Researcher: A lone tryptophan sits in the final helix of our target, BolA-like protein 3 from Perkinsus olseni, beside the strands and loop that complete the site. The binder is a 90-residue helical minibinder.

Target sequence: MSVQQEVERRAREHFTSATAIDVVDMGSECSGAKLALLVVDPSFEGMPTIKRHREVQGVMKDLLDSGELHALSLQTLTPAQWEKKQAQ

Starting binder: SEELLRELKRVLEILKGNPGDSLAQILLRRKMERLREAAKGEPRMAERFRELIDEYLERVRREGFGKAVEKYGDRFVEKFSRAVDEALAQ

Co-folded model of the target and the binder:
């Protein structure tokens, strides 16, 4: 299972109410995966972005610590925020 | 539609200046897929964009979004912008 598949699997397992989850390979000239992760989840309502990111980073901690995941760019949105971003 | 094309052009301009913008890359993929579906029902759009859309999506499938944007993004944005301008002029 690739690092990308594992990141997606973990995100879907943790955010069972998410309305959208996307993982995109950002490409890397170096070792380790460079990924972007979108999580659109109702639980983020009223939650500051730093707390949302900490939660996701916690789910991926061992991948980040080992270097299998070299970089993870996060987009953590409520469904309302996601709707706005798509219209832009 | 014309709105979708304008949205896509804005996303491509963001990526031209910053190919590492993760939200823009996610939006690009989703908007390209929507445009491909829309092109099936609009012969004028299909003619103008089919080749560009299929080539880009194939590159993304093979190489990943980041590498595809880095290698082909500027050229793709230029070709895409010309096609949009031509479609809007009609």
């Amino acid at each position: 299972m690739s690092v990308q598949q594992e990141v997606e699997r973990r995100a879907r397992e943790h955010f069972t109410s998410a309305t959208a989850i996307d993982v995109v390979d950002m490409g890397s000239e170096c070792s380790g995966a460079k990924l972007a992760l979108l999580v659109v989840d109702p639980s983020f309502e009223g939650m500051p972005t730093i707390k949302r990111h900490r939660e996701v980073q916690g789910v991926m901690k061992d991948l980040l610590d080992s270097g299998e995941l070299h970089a993870l760019s996060l987009q953590t949105l409520t469904p309302a925020q996601w709707e706005k971003k798509q219209a832009q | 539609s014309e709105e979708l094309l304008r949205e896509l052009k804005r996303v491509l301009e963001i990526l031209k200046g910053n190919p590492g913008d993760s939200l823009a890359q996610i939006l690009l993929r989703r908007k390209m897929e929507r445009l491909r579906e829309a092109a099936k029902g609009e012969p004028r759009m299909a003619e103008r964009f089919r080749e560009l859309i299929d080539e880009y999506l194939e590159r993304v499938r093979r190489e990943g979004f980041g590498k595809a944007v880095e290698k082909y993004g500027d050229r793709f944005v230029e070709k895409f912008s010309r096609a949009v301008d031509e479609a809007l002029a009609q």

Modeller: All structures and changes in binding here are computational predictions, not measurements. Each round mutates the reference, the best binder so far.

Researcher: Round one puts alanine in place of Leu23 and tyrosine in place of Arg30, both in helix 2. Leu23 rests against target Gln75 and Lys85, while Arg30 forms a salt bridge with target Asp22 and leans on Trp82.

Modeller: The pair is predicted to bind worse. No reliable placement emerges, perhaps because both packing and charge pairing are removed.

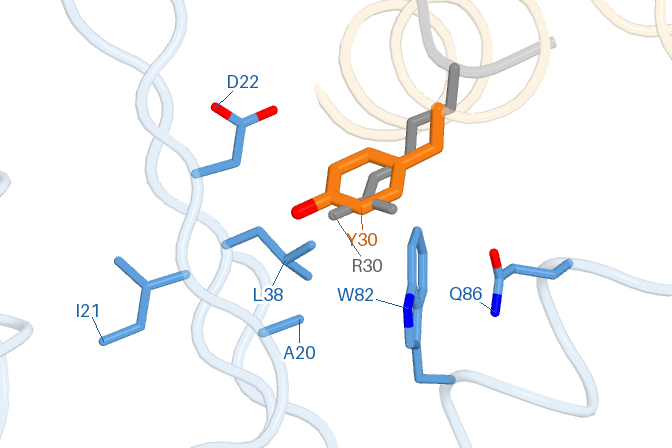
Tyrosine in place of Arg30 near target Asp22 and Trp82, with the old side chain gray, the new one orange and target residues blue. Each close-up shows one of several predicted models, with close polar atoms joined by dashes; the text counts only contacts that most of the models share.

Researcher: What about aspartate in place of Glu70, in helix 4, near the like charge of target Glu29?

Modeller: It is predicted to be harmless, without any gain. The shorter side chain keeps no lasting contact, and Glu70 stays.

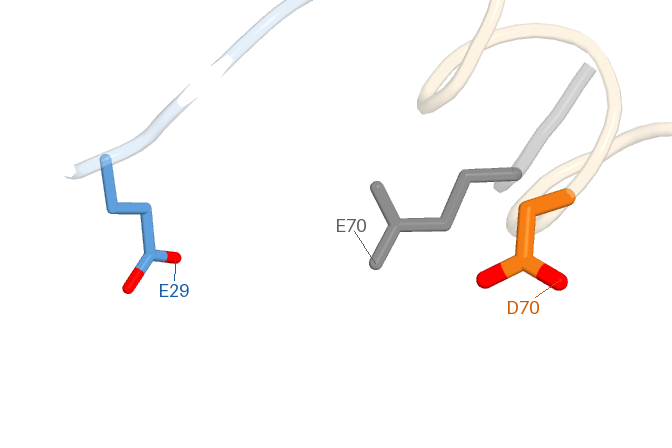
Aspartate in place of Glu70, with target Glu29.

Researcher: And glutamate in place of Gln25, which touches target Met26, with phenylalanine in place of Arg30, the partner of target Asp22?

Modeller: The modelled interaction gets weaker, and the binding position becomes uncertain. Losing the salt bridge is a plausible cause, though neither mutation is isolated.

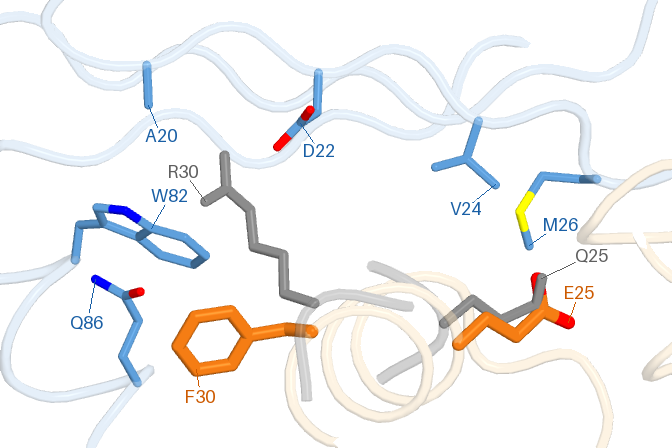
Phenylalanine in place of Arg30 and glutamate in place of Gln25, overlaid on the earlier pose near target Asp22, Met26 and Trp82.

Researcher: Next come histidine in place of Arg61, in helix 3, and isoleucine in place of Val84, in helix 4. Neither old residue consistently touches the target.

Modeller: Together they are predicted to be helpful, and become the reference. His61 grazes target Gln4 and Asp25, Ile84 stays clear, and binder Phe65 leaves target Val24. These contacts hardly explain the gain.

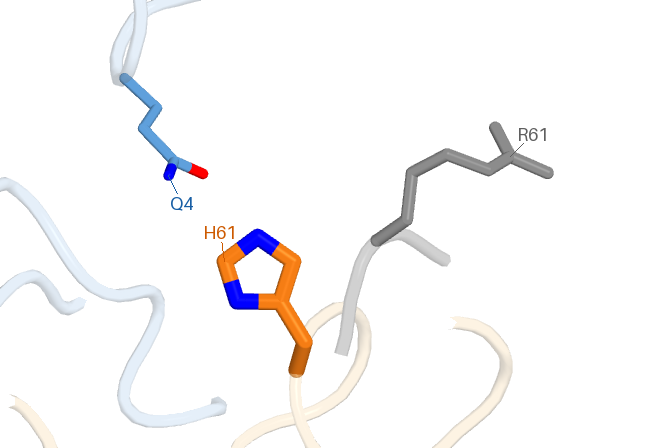
Histidine in place of Arg61 near target Gln4, with the old binder overlaid on the new pose.

Researcher: How about tyrosine in place of Gln25, against target Met26?

Modeller: This is predicted to bind better and is carried forward. The binder repositions, and the ring covers target Val24, probably burying more nonpolar surface. His61 now hydrogen-bonds to target Asp25, and the backbones of His61 and Phe65 bond to those of target Ser28 and Met26, respectively.

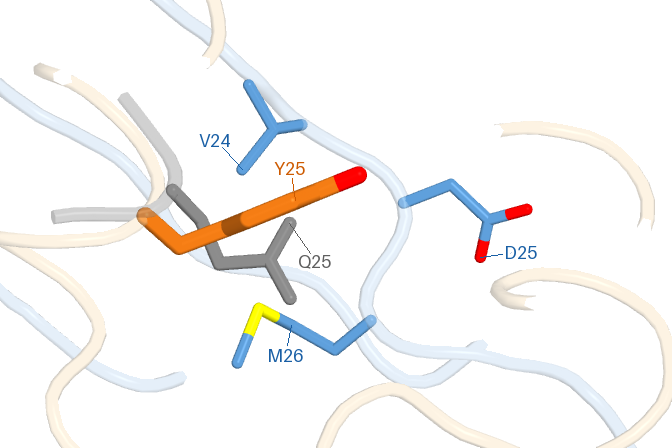
Tyrosine in place of Gln25, with target Val24, Asp25 and Met26.

Researcher: Round six has tyrosine in place of Leu27, lysine in place of Glu63 and leucine in place of Phe65. The originals contact target Trp82 and Gln86, Glu29 faintly, and Met26, respectively.

Modeller: The combination is predicted to be severely damaging. Tyr27 keeps target Trp82 and bonds to the Lys85 backbone, Lys63 skims Asp25, and Leu65 meets Val24. But the binder moves, losing His61's hydrogen bonds and Ile26's contact with target Val24, which may account for the cost.

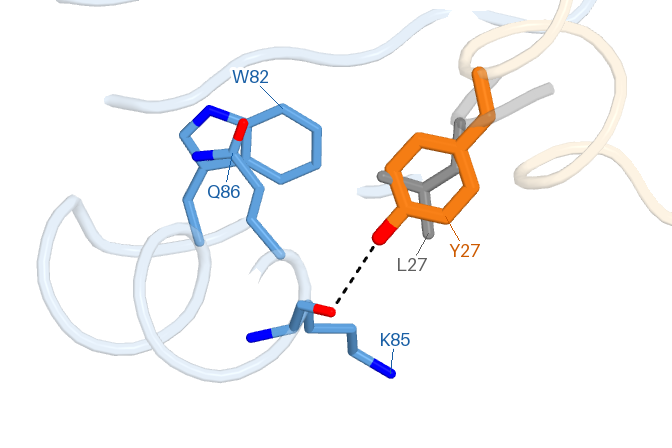
Tyrosine in place of Leu27, with target Trp82, Lys85 and Gln86.

Researcher: What of lysine in place of Arg30, between target Asp22 and Trp82?

Modeller: Binding is less likely, by the model. Lysine keeps both contacts and binder Arg29 also pairs with Asp22, but His61's hydrogen bonds disappear. The cost may lie in that distant change.

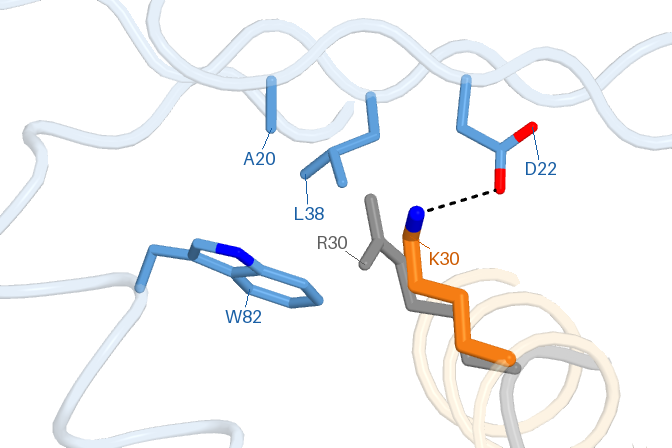
Lysine in place of Arg30, with target Asp22, Leu38 and Trp82.

Researcher: Suppose lysine in place of Arg30 comes with glutamine in place of Glu63, which brushes target Glu29, and methionine in place of Phe65, which lies against target Met26?

Modeller: That set is predicted to bind worse. Lys30 holds the salt bridge, but Gln63 is out of contact and Met65 only grazes target Asp25 and Met26, suggesting a looser hold on the loop.

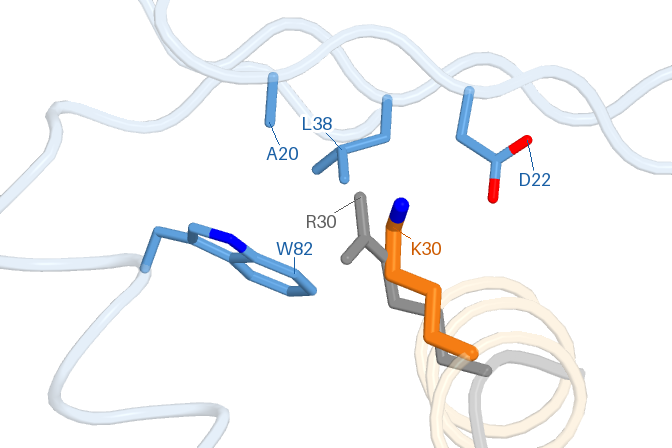
Lysine in place of Arg30, with target Asp22 and Trp82.

Researcher: Now lysine in place of Gly66 and leucine in place of Phe80, helix 4 positions without persistent target contacts?

Modeller: The modelled interaction gets stronger, making this the reference. Neither new residue engages the target, yet Ile26 trades target Asp22 for Ala36, and Lys67 forms a salt bridge with target Glu29. The effect looks indirect, perhaps through how the helices sit.

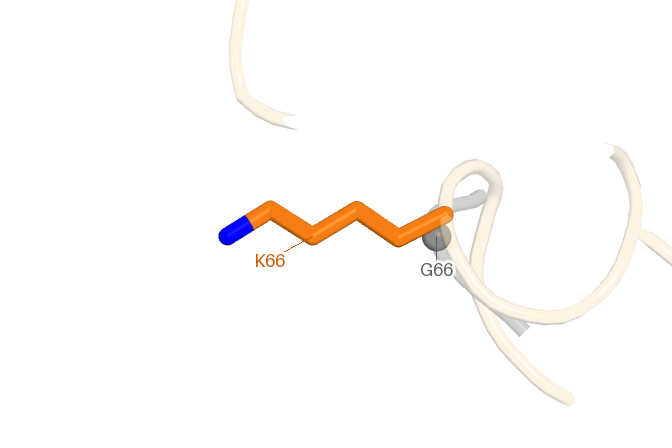
Lysine in place of Gly66, with no target residue close enough to draw.

Researcher: And glutamine in place of Glu63 alone, in helix 3, just within reach of target Glu29?

Modeller: It is predicted to bind far worse. Gln63 makes no stable contact, but losing so faint a touch cannot explain this. The charge might matter within the binder.

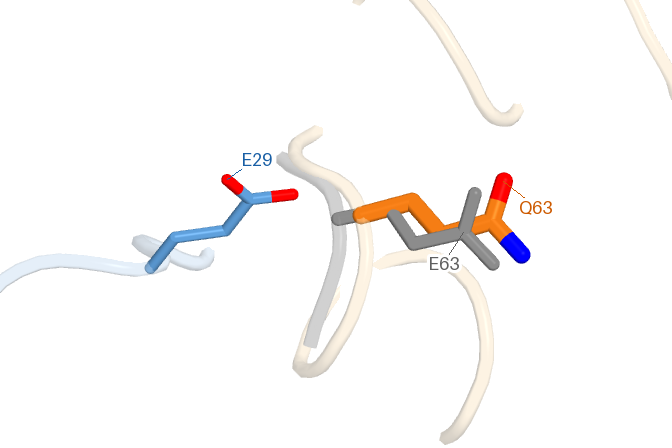
Glutamine in place of Glu63, with target Glu29.

Researcher: Round eleven combines glutamine in place of Glu63 with lysine in place of Arg30, the residue contacting target Asp22 and Trp82.

Modeller: This is predicted to be very harmful. Lys30 retains those partners, but the binder slides and His61's hydrogen bonds go. Given the previous round, Gln63 could suffice to explain the drop.

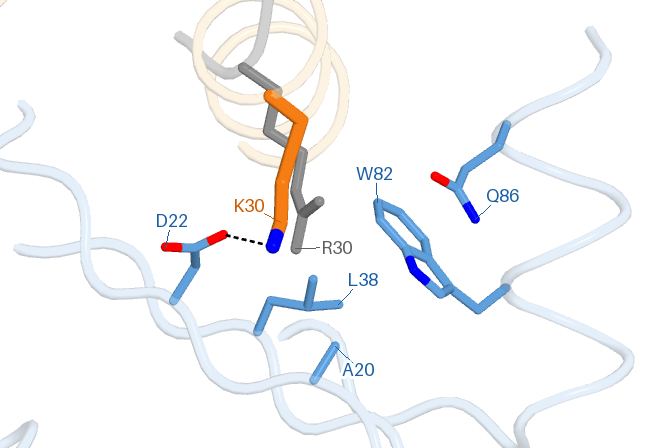
Lysine in place of Arg30, with target Asp22, Trp82 and Gln86.

Researcher: What about lysine in place of Arg30, phenylalanine in place of Tyr56 and methionine in place of Phe65? Arg30 pairs with target Asp22, Phe65 holds target Met26, and Tyr56 in helix 3 has no regular partner on the target.

Modeller: The trio is predicted to be advantageous and becomes the reference. Lys30 and Met65 preserve their predecessors' contacts, and Phe56 stays off the interface, so the contacts offer no explanation. Lys30 and Met65 also appear in a losing variant, so context seems to matter.

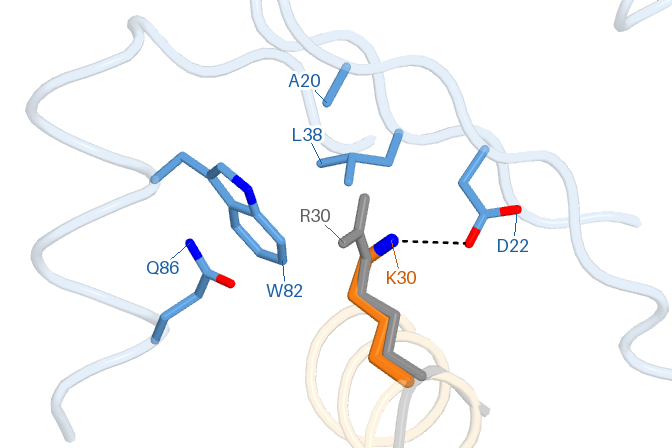
Lysine in place of Arg30, with target Asp22, Leu38 and Trp82.

Researcher: Next is valine in place of Arg29, which lies over target Val24, with arginine in place of His61, which bonds to target Asp25 and Ser28.

Modeller: The model makes this less likely to bind. Val29 still covers Val24, but Arg61 merely skims target Asp25, Gly27 and Ser28. The missing hydrogen bonds are the likelier cause.

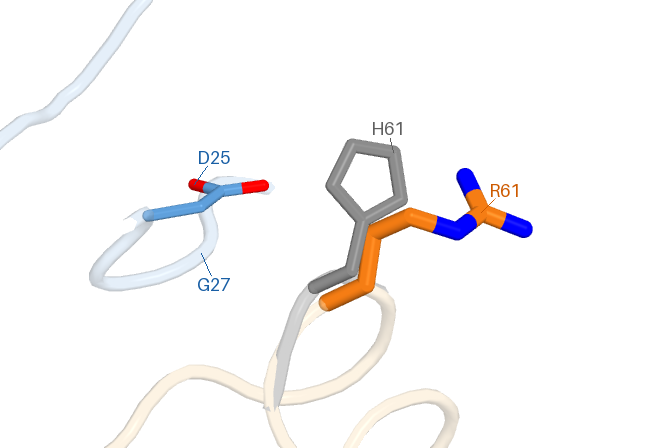
Arginine in place of His61, with target Asp25 and Gly27.

Researcher: And aspartate in place of Glu63, at the fringe of target Ser28 and Glu29?

Modeller: It is predicted to be tolerated, with about the same binding, so Glu63 stays. Asp63 sits near Glu29 despite their like charges. Compared with glutamine, this suggests that the negative charge matters more than length.

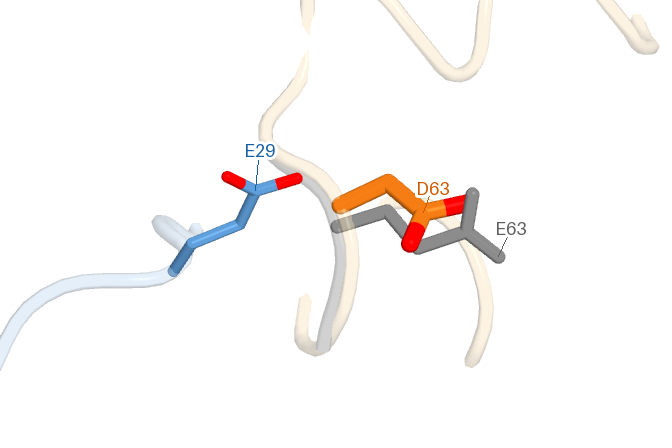
Aspartate in place of Glu63, with target Glu29.

Researcher: Consider tryptophan in place of Val60, leucine in place of Gly64 and tyrosine in place of Lys67. Val60 touches target Met26, Gly64 in a binder loop grazes Met26 through Ser28, and Lys67 pairs with target Glu29.

Modeller: The modelled interaction gets much weaker. None of the new residues holds the target, and the binder shifts, pulling Tyr25 and Arg29 off target Val24 and His61 off target Asp25. Bulky side chains may not fit beside this loop.

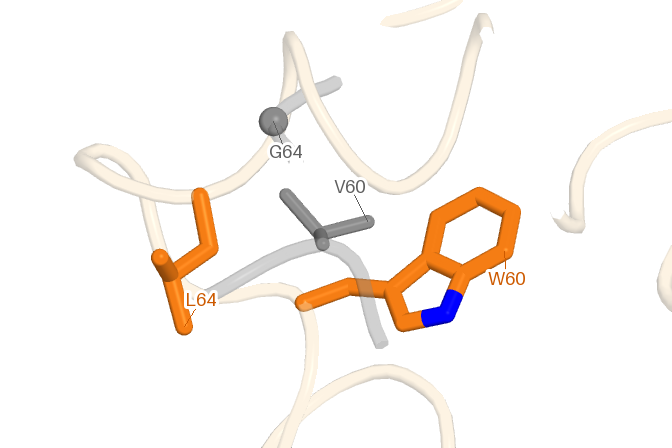
Tryptophan in place of Val60 and leucine in place of Gly64, with the old binder overlaid on the new pose and no target residue close enough to draw.

Researcher: Then tyrosine in place of Leu23, leucine in place of Ile26 and alanine in place of Ile53? Leu23 meets target Gln75 and Lys85, Ile26 nestles against target Val24, Ala36 and Leu38, and Ile53 has no sustained target contact.

Modeller: These are predicted to be highly damaging. No dependable arrangement appears, possibly because helix 2 fits poorly or the binder's core loses support.

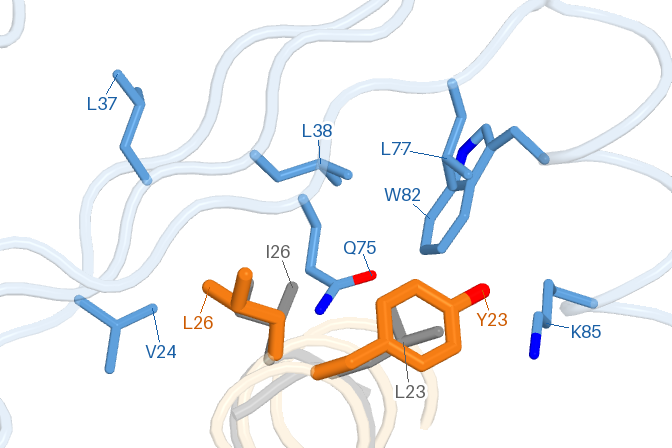
Leucine in place of Ile26 and tyrosine in place of Leu23, with target Val24, Leu38, Gln75 and Lys85.

Researcher: Which design is best overall?

Modeller: The one from round twelve, carrying Tyr25, Lys30, Phe56, His61, Met65, Lys66, Leu80 and Ile84. It is predicted to bind far better than the start, with a confidently modelled interface.

Final binder: SEELLRELKRVLEILKGNPGDSLAYILLRKKMERLREAAKGEPRMAERFRELIDEFLERVHREGMKKAVEKYGDRFVEKLSRAIDEALAQ

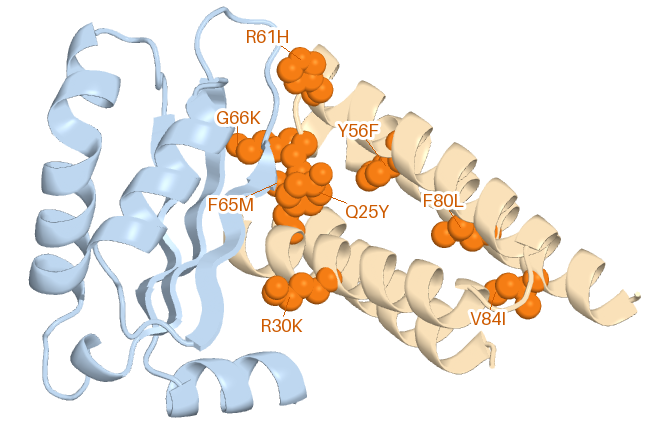
The final complex, with the target pale blue, the binder pale orange and side chains differing from the start as orange spheres.

Researcher: So what does this target want?

Modeller: On helix 2, the predictions favor an aromatic Tyr25 over target Val24 and Met26, with aliphatic Ile26 on the target's strands and Leu23 and Leu27 against its Lys85 and Trp82. Position 30 appears to need a positive charge for target Asp22, while Ser22 hydrogen-bonds to target Gln75.

Around the target's loop, they favor His61 bonding to Asp25 and Ser28, nonpolar Val60 and Met65 against Met26, and Lys67 opposite Glu29. Binder position 63 does best acidic, despite little contact.

They disfavor neutralizing position 63 and, on evidence from combined mutations only, aromatics at 23, 27 or 30 and extra bulk at 60, 64 and 67.